The starting design is an antibody Fv that the modelling cannot place with any certainty on its target, an ArnR1-like winged helix-turn-helix domain-containing protein from Sulfolobaceae. All structures and binding effects here are computed predictions, with no experimental measurement behind them.

Target: MSRKRNRMEIIANILEECKGGIKKTRLMYKTNLSYRLFCKYTRLLEKKGLITFVDNEYRLTAKGYDYLNRVKEYINLLKKLKEMRESLEDLKDEKQLIKR

Starting design: VH: QVQLLESGGKLVKPGGSLRLSCAASGFTISDSEMIWIRQAPGKGLEWISYISSSNDGTIYADSLMGRFTISRDNAKNSLYLQMNSLRTEDTAVYYCARVDIDDDEDDDELNPFYHWGQGTLVTVSS VL: DIVMTQSPLSLPVTPGEPASISCRSSQSLVSSNGYSALEWYLQKPGQSPQLLIYLASKRLSGVPDRFSGSGSGTDFTLKISRVEAEDAGVYYCMQDKNPPLTFGGGTKVEIK

Predicted structure:
Amino acid sequence: MSRKRNRMEIIANILEECKGGIKKTRLMYKTNLSYRLFCKYTRLLEKKGLITFVDNEYRLTAKGYDYLNRVKEYINLLKKLKEMRESLEDLKDEKQLIKR
Amino acid sequence: QVQLLESGGKLVKPGGSLRLSCAASGFTISDSEMIWIRQAPGKGLEWISYISSSNDGTIYADSLMGRFTISRDNAKNSLYLQMNSLRTEDTAVYYCARVDIDDDEDDDELNPFYHWGQGTLVTVSS
Amino acid sequence: DIVMTQSPLSLPVTPGEPASISCRSSQSLVSSNGYSALEWYLQKPGQSPQLLIYLASKRLSGVPDRFSGSGSGTDFTLKISRVEAEDAGVYYCMQDKNPPLTFGGGTKVEIK
Repeated sequence: MSRKRNRMEIIANILEECKGGIKKTRLMYKTNLSYRLFCKYTRLLEKKGLITFVDNEYRLTAKGYDYLNRVKEYINLLKKLKEMRESLEDLKDEKQLIKR
Repeated sequence: QVQLLESGGKLVKPGGSLRLSCAASGFTISDSEMIWIRQAPGKGLEWISYISSSNDGTIYADSLMGRFTISRDNAKNSLYLQMNSLRTEDTAVYYCARVDIDDDEDDDELNPFYHWGQGTLVTVSS
Repeated sequence: DIVMTQSPLSLPVTPGEPASISCRSSQSLVSSNGYSALEWYLQKPGQSPQLLIYLASKRLSGVPDRFSGSGSGTDFTLKISRVEAEDAGVYYCMQDKNPPLTFGGGTKVEIK
């Protein structure tokens, strides 16, 4: 798995969990992040204006909702692209076997 | 050069209060994730509390039962730990530390370490 | 809380001989990035702890290559291939997976 793809999946998970507001420790638990990774990602996402910390909870901003939707669409397109590539390679292998 | 210097540790009677200070130099405390850790004499290390750089979010060890408060003063570039209702079990060397968080977006194998101060001794005894 | 159990508690060692320290966690330390959130520290007398190994097996820059970390999940080992006099002190493992951050009880390495 690509390192950049894994980061996007981690970010998408954080943003998704922030939709309804979430306490810091609960967010860390639900995203299965180490303490330092959690600090890195939440700091990054706050600086980019995608999440905010209000009333002792992380919450998704309007910009965060938009970014989350785009990231999820991108991840889904990558999955579809990978499936299409695998389907075409299976067909190539099948044709090669048939021809000899 | 990153430096952290704790101060304020002294002898205090049970039930008393004490405020510890941690002066930072070589970095800006308002841009940093900061923690307090303690070590009882002859014992291991125990994490106490955390304060977020951007929003003053805090986390405390459950064992503290709301007796300690972490805070900072950005103008003085200093971190504080207010300790109330002190118990003999709180006798320890108290360290402040900066969480070193790498801003490299591409590297989840992050810069891993905390910058530690030298510690200040708090003794809680009759 | 994640409980960290170290062994042995005391490790007398002859200079030039290998040393091995074990650390076990009560829960898996594997995080979303696939690595184990496990660190090894050395605390020399009168000093604050200093980091040696992070992510279970990665050596911090400047740490001698005689130090190596291994393990994943719940079982971890720190090895010193040939112990030197300056390696004396108390070694701690620490989990950075979930607050509260917790440490092992320590292993006192003494040079004989």

Numbering is sequential along each chain. Binder residues are marked VH or VL, and all others are the target's. Each mutant is built on and compared with the reference, the best design so far.

Would swapping the reference for the VH I101->D mutant improve binding?

Prediction: No, it is a lateral change. The aspartate adds negative charge to CDR-H3 but finds no lasting partner on the target.

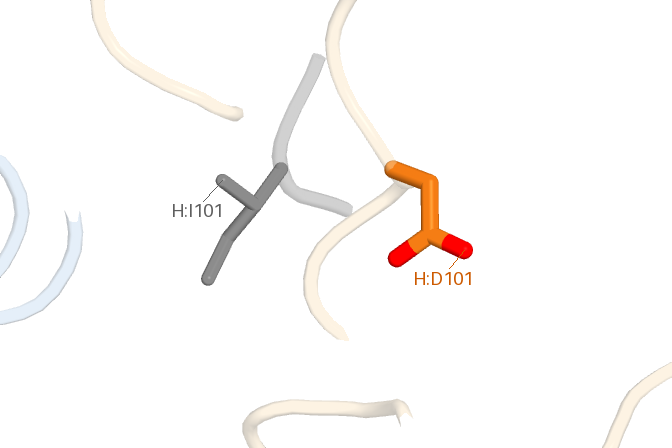
VH I101->D, with the old binder laid onto the new pose and the old side chain gray, the new orange and no target residue (otherwise blue) near enough to draw. Throughout, dashed lines are the polar contacts of just the one model drawn; the text follows the consensus of the predictions, so the two can differ.

Would VH N55->W with VL S31->K strengthen the binder's grip?

Prediction: No, the grip weakens. These substitutions add bulk to CDR-H2 and positive charge to CDR-L1, but the pose stays too uncertain for contacts to explain the loss.

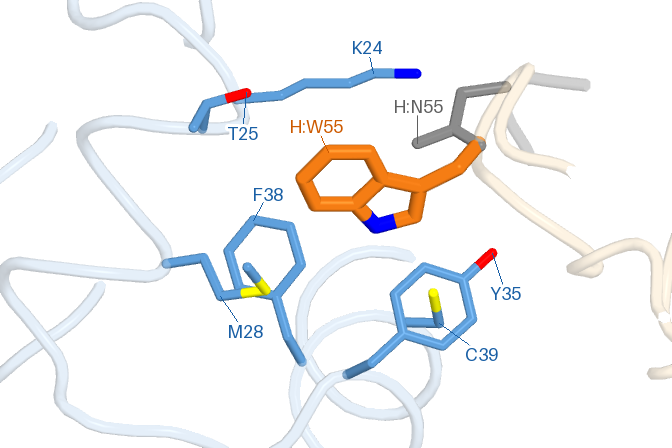
VH N55->W near target K24, M28 and Y35, with the old binder laid onto the new pose.

Is the VL D96->S mutant expected to bind more strongly?

Prediction: No, it appears comparable. Removing this CDR-L3 charge leaves the binder's placement unresolved.

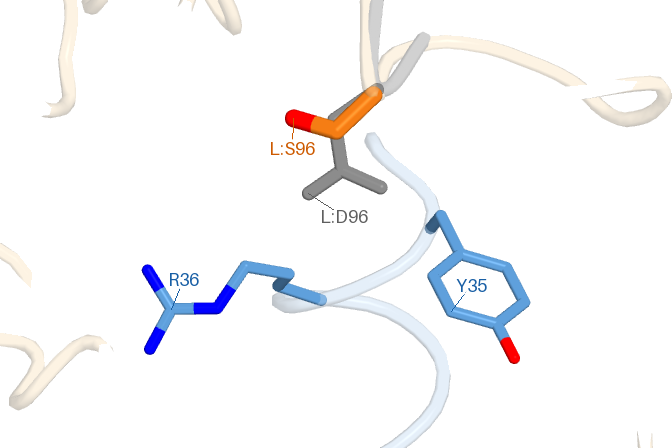
VL D96->S with target Y35 and R36.

Following VL S31->A, how does the binder compare with the reference?

Prediction: It binds comparably. The alanine rests against L33 in a target loop, a small nonpolar contact that seems insufficient alone. The starting design remains the reference.

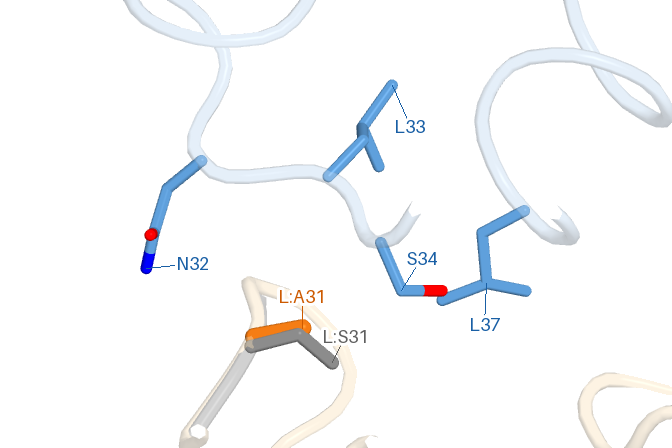
VL S31->A with target N32, L33, S34 and L37.

How do VL S31->A and VL D96->E together affect the binder?

Prediction: It probably outperforms the reference by far, and takes its place. A defined pose emerges, with VL A31 against S34. VL E96 lies along R36, hydrogen-bonds to S34 and the backbone of Y35 and R36, and pairs its own backbone with that of Y35.

Since the alanine alone changed little, the glutamate is implicated, though it is never tried alone. Its extra methylene may let the carboxylate reach the start of this helix, where exposed backbone amides favor a negative charge.

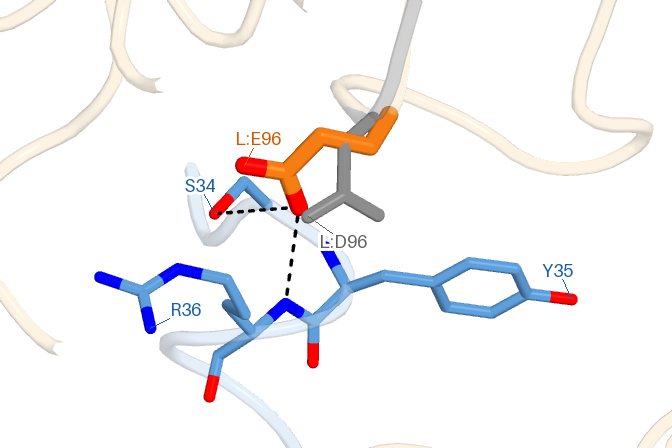
VL D96->E with target S34, Y35 and R36.

Would a mutant with VH D31->W and VL E96->T be an improvement?

Prediction: No, it is a major setback. The pose becomes uncertain again. VH D31 in CDR-H1 only grazed R43, whereas VL E96 held a network that short, neutral threonine is unlikely to reproduce. That is the likelier cause, although the tryptophan may contribute.

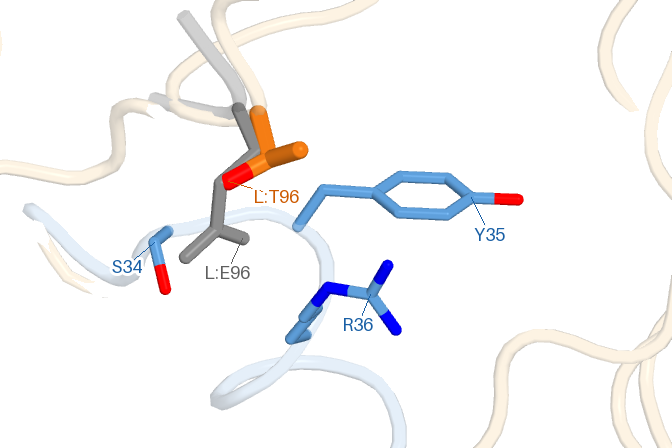
VL E96->T with target S34, Y35 and R36.

Would VH N55->M tighten the hold on the target?

Prediction: No, it loosens it. Methionine keeps the contact with F53 but loses the asparagine's hydrogen bonds to K24, E46 and Y58. This site seems to need a polar group that can both donate and accept, and a new salt bridge from VH D107 to K40 does not compensate.

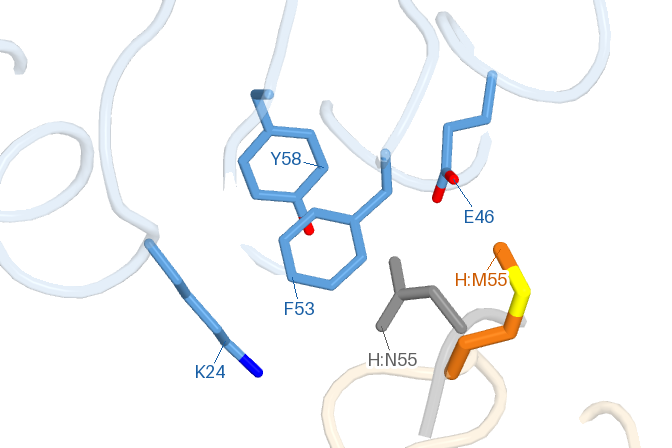
VH N55->M with target K24, E46, F53 and Y58.

Does VH D104->N with VL L101->M make binding stronger?

Prediction: No, it appears similar. VH N104 keeps a backbone hydrogen bond to K40, which needs no particular side chain, and VL M101 in CDR-L3 meets Y35 as leucine did. New salt bridges from VH D106 to R3 and VH D107 to K40 bring no clear gain, and the reference stands.

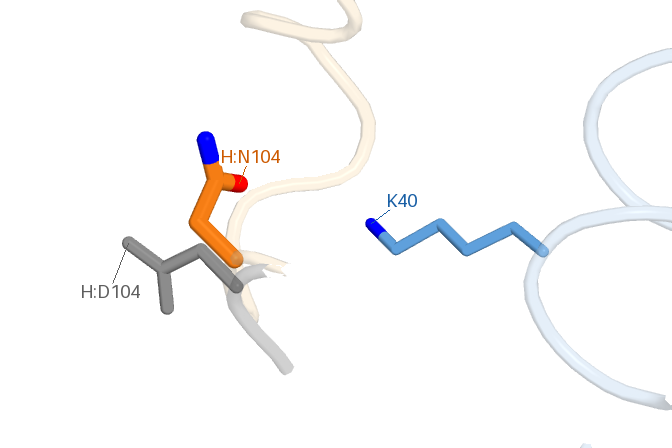
VH D104->N with target K40.

After VH S54->L, how does binding compare?

Prediction: It binds better, and this mutant becomes the reference. The CDR-H2 serine's hydrogen bond to E46 gives way to leucine nestling among R43, E46 and K47. Although charged at their tips, these helical residues have hydrocarbon stems that plausibly suit leucine. VH V99 also gains contact with Y35, and VH D108 a salt bridge with R7.

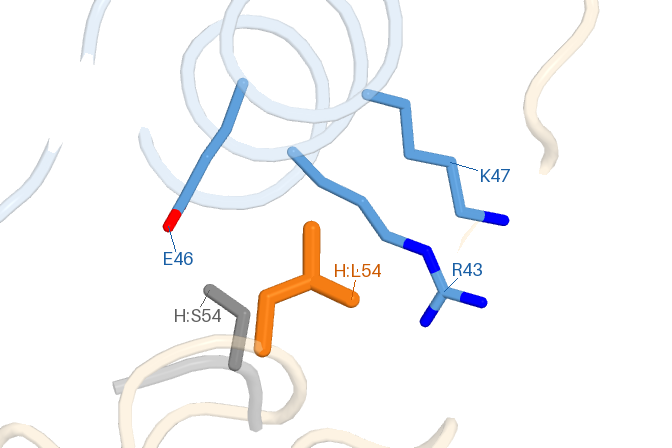
VH S54->L with target R43, E46 and K47.

What is the effect of VH E105->R with VL S32->N?

Prediction: It probably falls far below the reference. VH E105 touched L44 and bonded to R7 through its backbone, while the arginine's backbone bonds to K40 instead. VL N32 keeps the serine's contact with I10 and its backbone pairing with target N32. Elsewhere, VH N55 loses its bond to K24. Positive charge near this basic surface may be costly, but neither substitution is isolated.

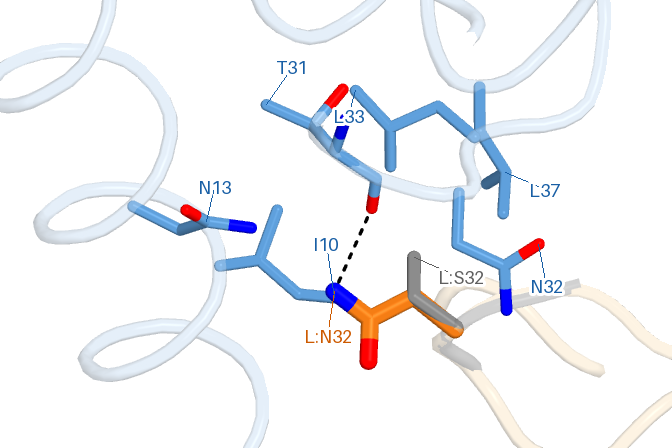
VL S32->N with target I10, T31, N32 and L33.

Would switching to VH S32->A with VL N98->L improve the design?

Prediction: No, it is a large step back. VH position 32 makes no lasting contact either way, and VL position 98 touches Y29 either way, so local contacts do not explain the drop. VH D108 loses salt bridges with R7 and K40, hinting at an indirect effect on CDR-H3.

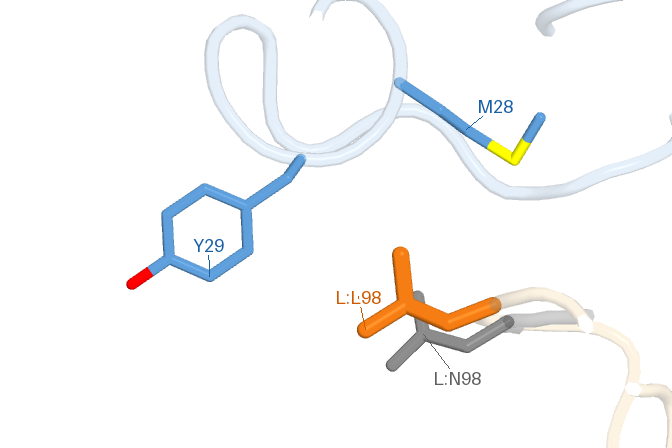
VL N98->L with target M28 and Y29.

Would VH V99->L, VH E105->S, VL S32->V and VL P99->V strengthen the grip?

Prediction: Yes, binding strengthens, and all four carry forward in the new reference. VL V32 keeps the backbone pairing with target N32 and offers I10 a nonpolar neighbor. VL V99 touches M28 as proline did, while VH L99 only brushes Y35 and R36. VH S105 shifts its backbone bond from R7 to K40, as arginine did, so that shift alone cannot explain either result.

R43 loses a backbone bond from VH D31 but gains salt bridges with VH E33 and VH D100 and a hydrogen bond with VH S53. This cluster may explain the gain, though no single substitution can be credited.

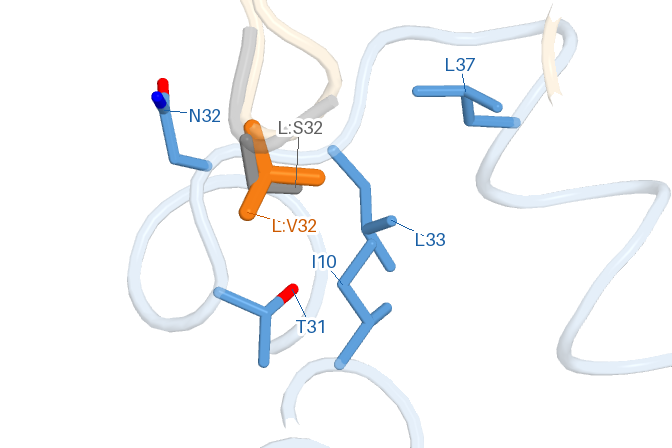
VL S32->V with target I10, N32, L33 and L37.

Is the VH D107->N mutant likely to bind more tightly?

Prediction: No, it appears about equal, so the reference stays. Both residues reach K40 through their backbone, which may be why the charge is dispensable.

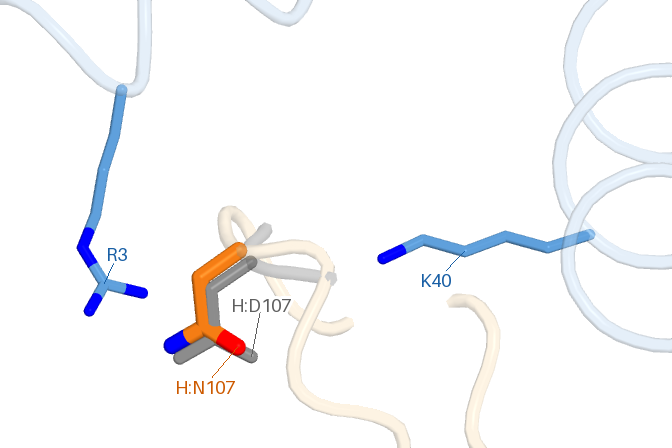
VH D107->N with target R3 and K40.

With VH Y50->F, VH S52->T, VH I59->S and VL L101->G, how does the binder fare?

Prediction: It binds worse. In CDR-H2, VH F50 still meets Y35, and VH T52 turns a glancing contact with K24 into a hydrogen bond. However, VH S59 gives up isoleucine's contacts with K24 and T25, and VL G101 leaves Y35. Lost nonpolar bulk is a plausible cause, alongside lost bonds to R43 and S34.

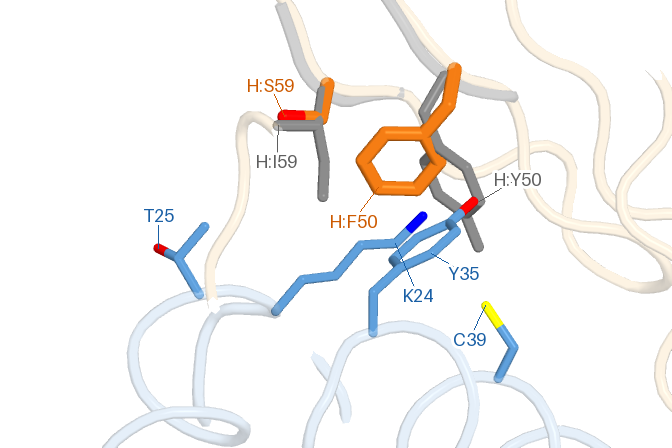
VH Y50->F and VH I59->S with target K24, T25, Y35 and C39.

How do VH S53->W, VH G57->W, VH D100->H and VL E96->N affect binding?

Prediction: The mutant probably underperforms the reference by a wide margin. VH W57 presses against K24 where glycine scarcely reached. VH W53 trades a hydrogen bond to R43 for contact with R43, E46 and K47, apparently crowding out VH L54. VH H100 loses the salt bridge to R43, and VL N96 keeps the backbone pairing with Y35 but loses glutamate's other hydrogen bonds. Any of these could contribute.

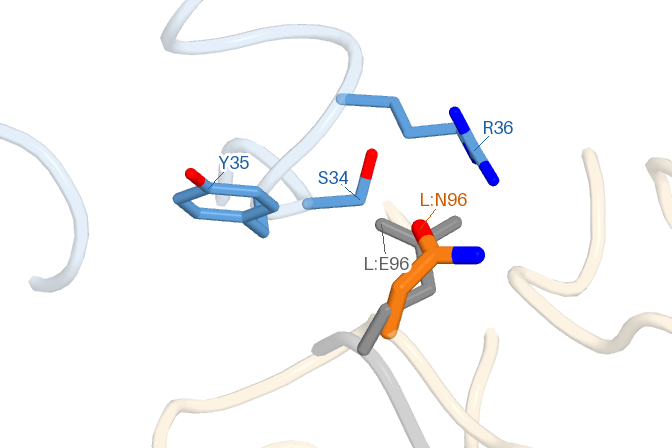
VL E96->N with target S34, Y35 and R36.

Would adopting VH L54->Q, VH D107->Q, VL A31->H and VL K97->S be an advance?

Prediction: No, it is a severe setback. VH Q54 is more polar than leucine and loses contact with E46, while VL S97 drops lysine's hydrogen bond to N32. VH Q107 keeps its backbone bond to K40 and adds contact with R3. VL H31 extends to L37, but VL E96 loses its bond to S34, perhaps through crowding. The blame cannot be apportioned.

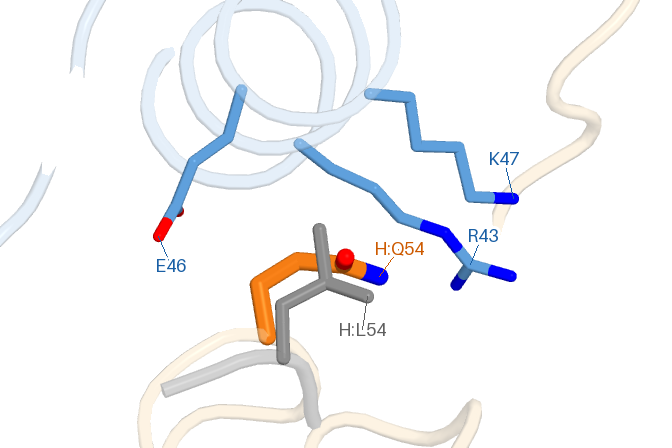
VH L54->Q with target R43, E46 and K47.

The best design overall carries VH S54->L, V99->L and E105->S with VL S31->A, S32->V, D96->E and P99->V. It is predicted to bind far better than the start, with moderate confidence in its interface.

Final design: VH: QVQLLESGGKLVKPGGSLRLSCAASGFTISDSEMIWIRQAPGKGLEWISYISSLNDGTIYADSLMGRFTISRDNAKNSLYLQMNSLRTEDTAVYYCARLDIDDDSDDDELNPFYHWGQGTLVTVSS VL: DIVMTQSPLSLPVTPGEPASISCRSSQSLVAVNGYSALEWYLQKPGQSPQLLIYLASKRLSGVPDRFSGSGSGTDFTLKISRVEAEDAGVYYCMQEKNVPLTFGGGTKVEIK

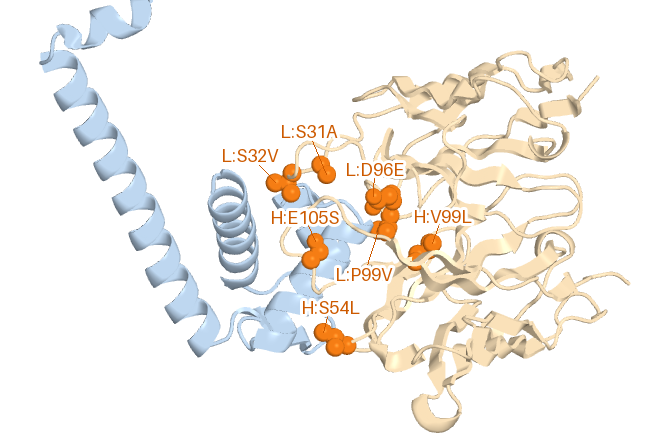
The final complex, with the target pale blue, the binder pale orange and side chains that differ from the start as orange spheres.

For this target, the predictions favor glutamate at VL 96 against S34, Y35 and R36, asparagine at VH 55 among K24, E46 and Y58, and leucine at VH 54 along R43, E46 and K47. In the final model, acidic residues meet the basic surface: VH E33, D100 and D103 pair with R43, and VL E39 with R36. Nonpolar bulk also appears useful, with VH Y50 and VL L101 on Y35, VH I59 on K24 and T25, and VL V32 on I10. VH 104 and 107 bond through their backbone and tolerate asparagine.

The predictions disfavor a nonpolar residue at VH 55. Less certainly, because these changes came in groups, they argue against short neutral residues at VL 96, added positive charge in CDR-H3, tryptophans crowding CDR-H2, and shrinking the nonpolar contacts.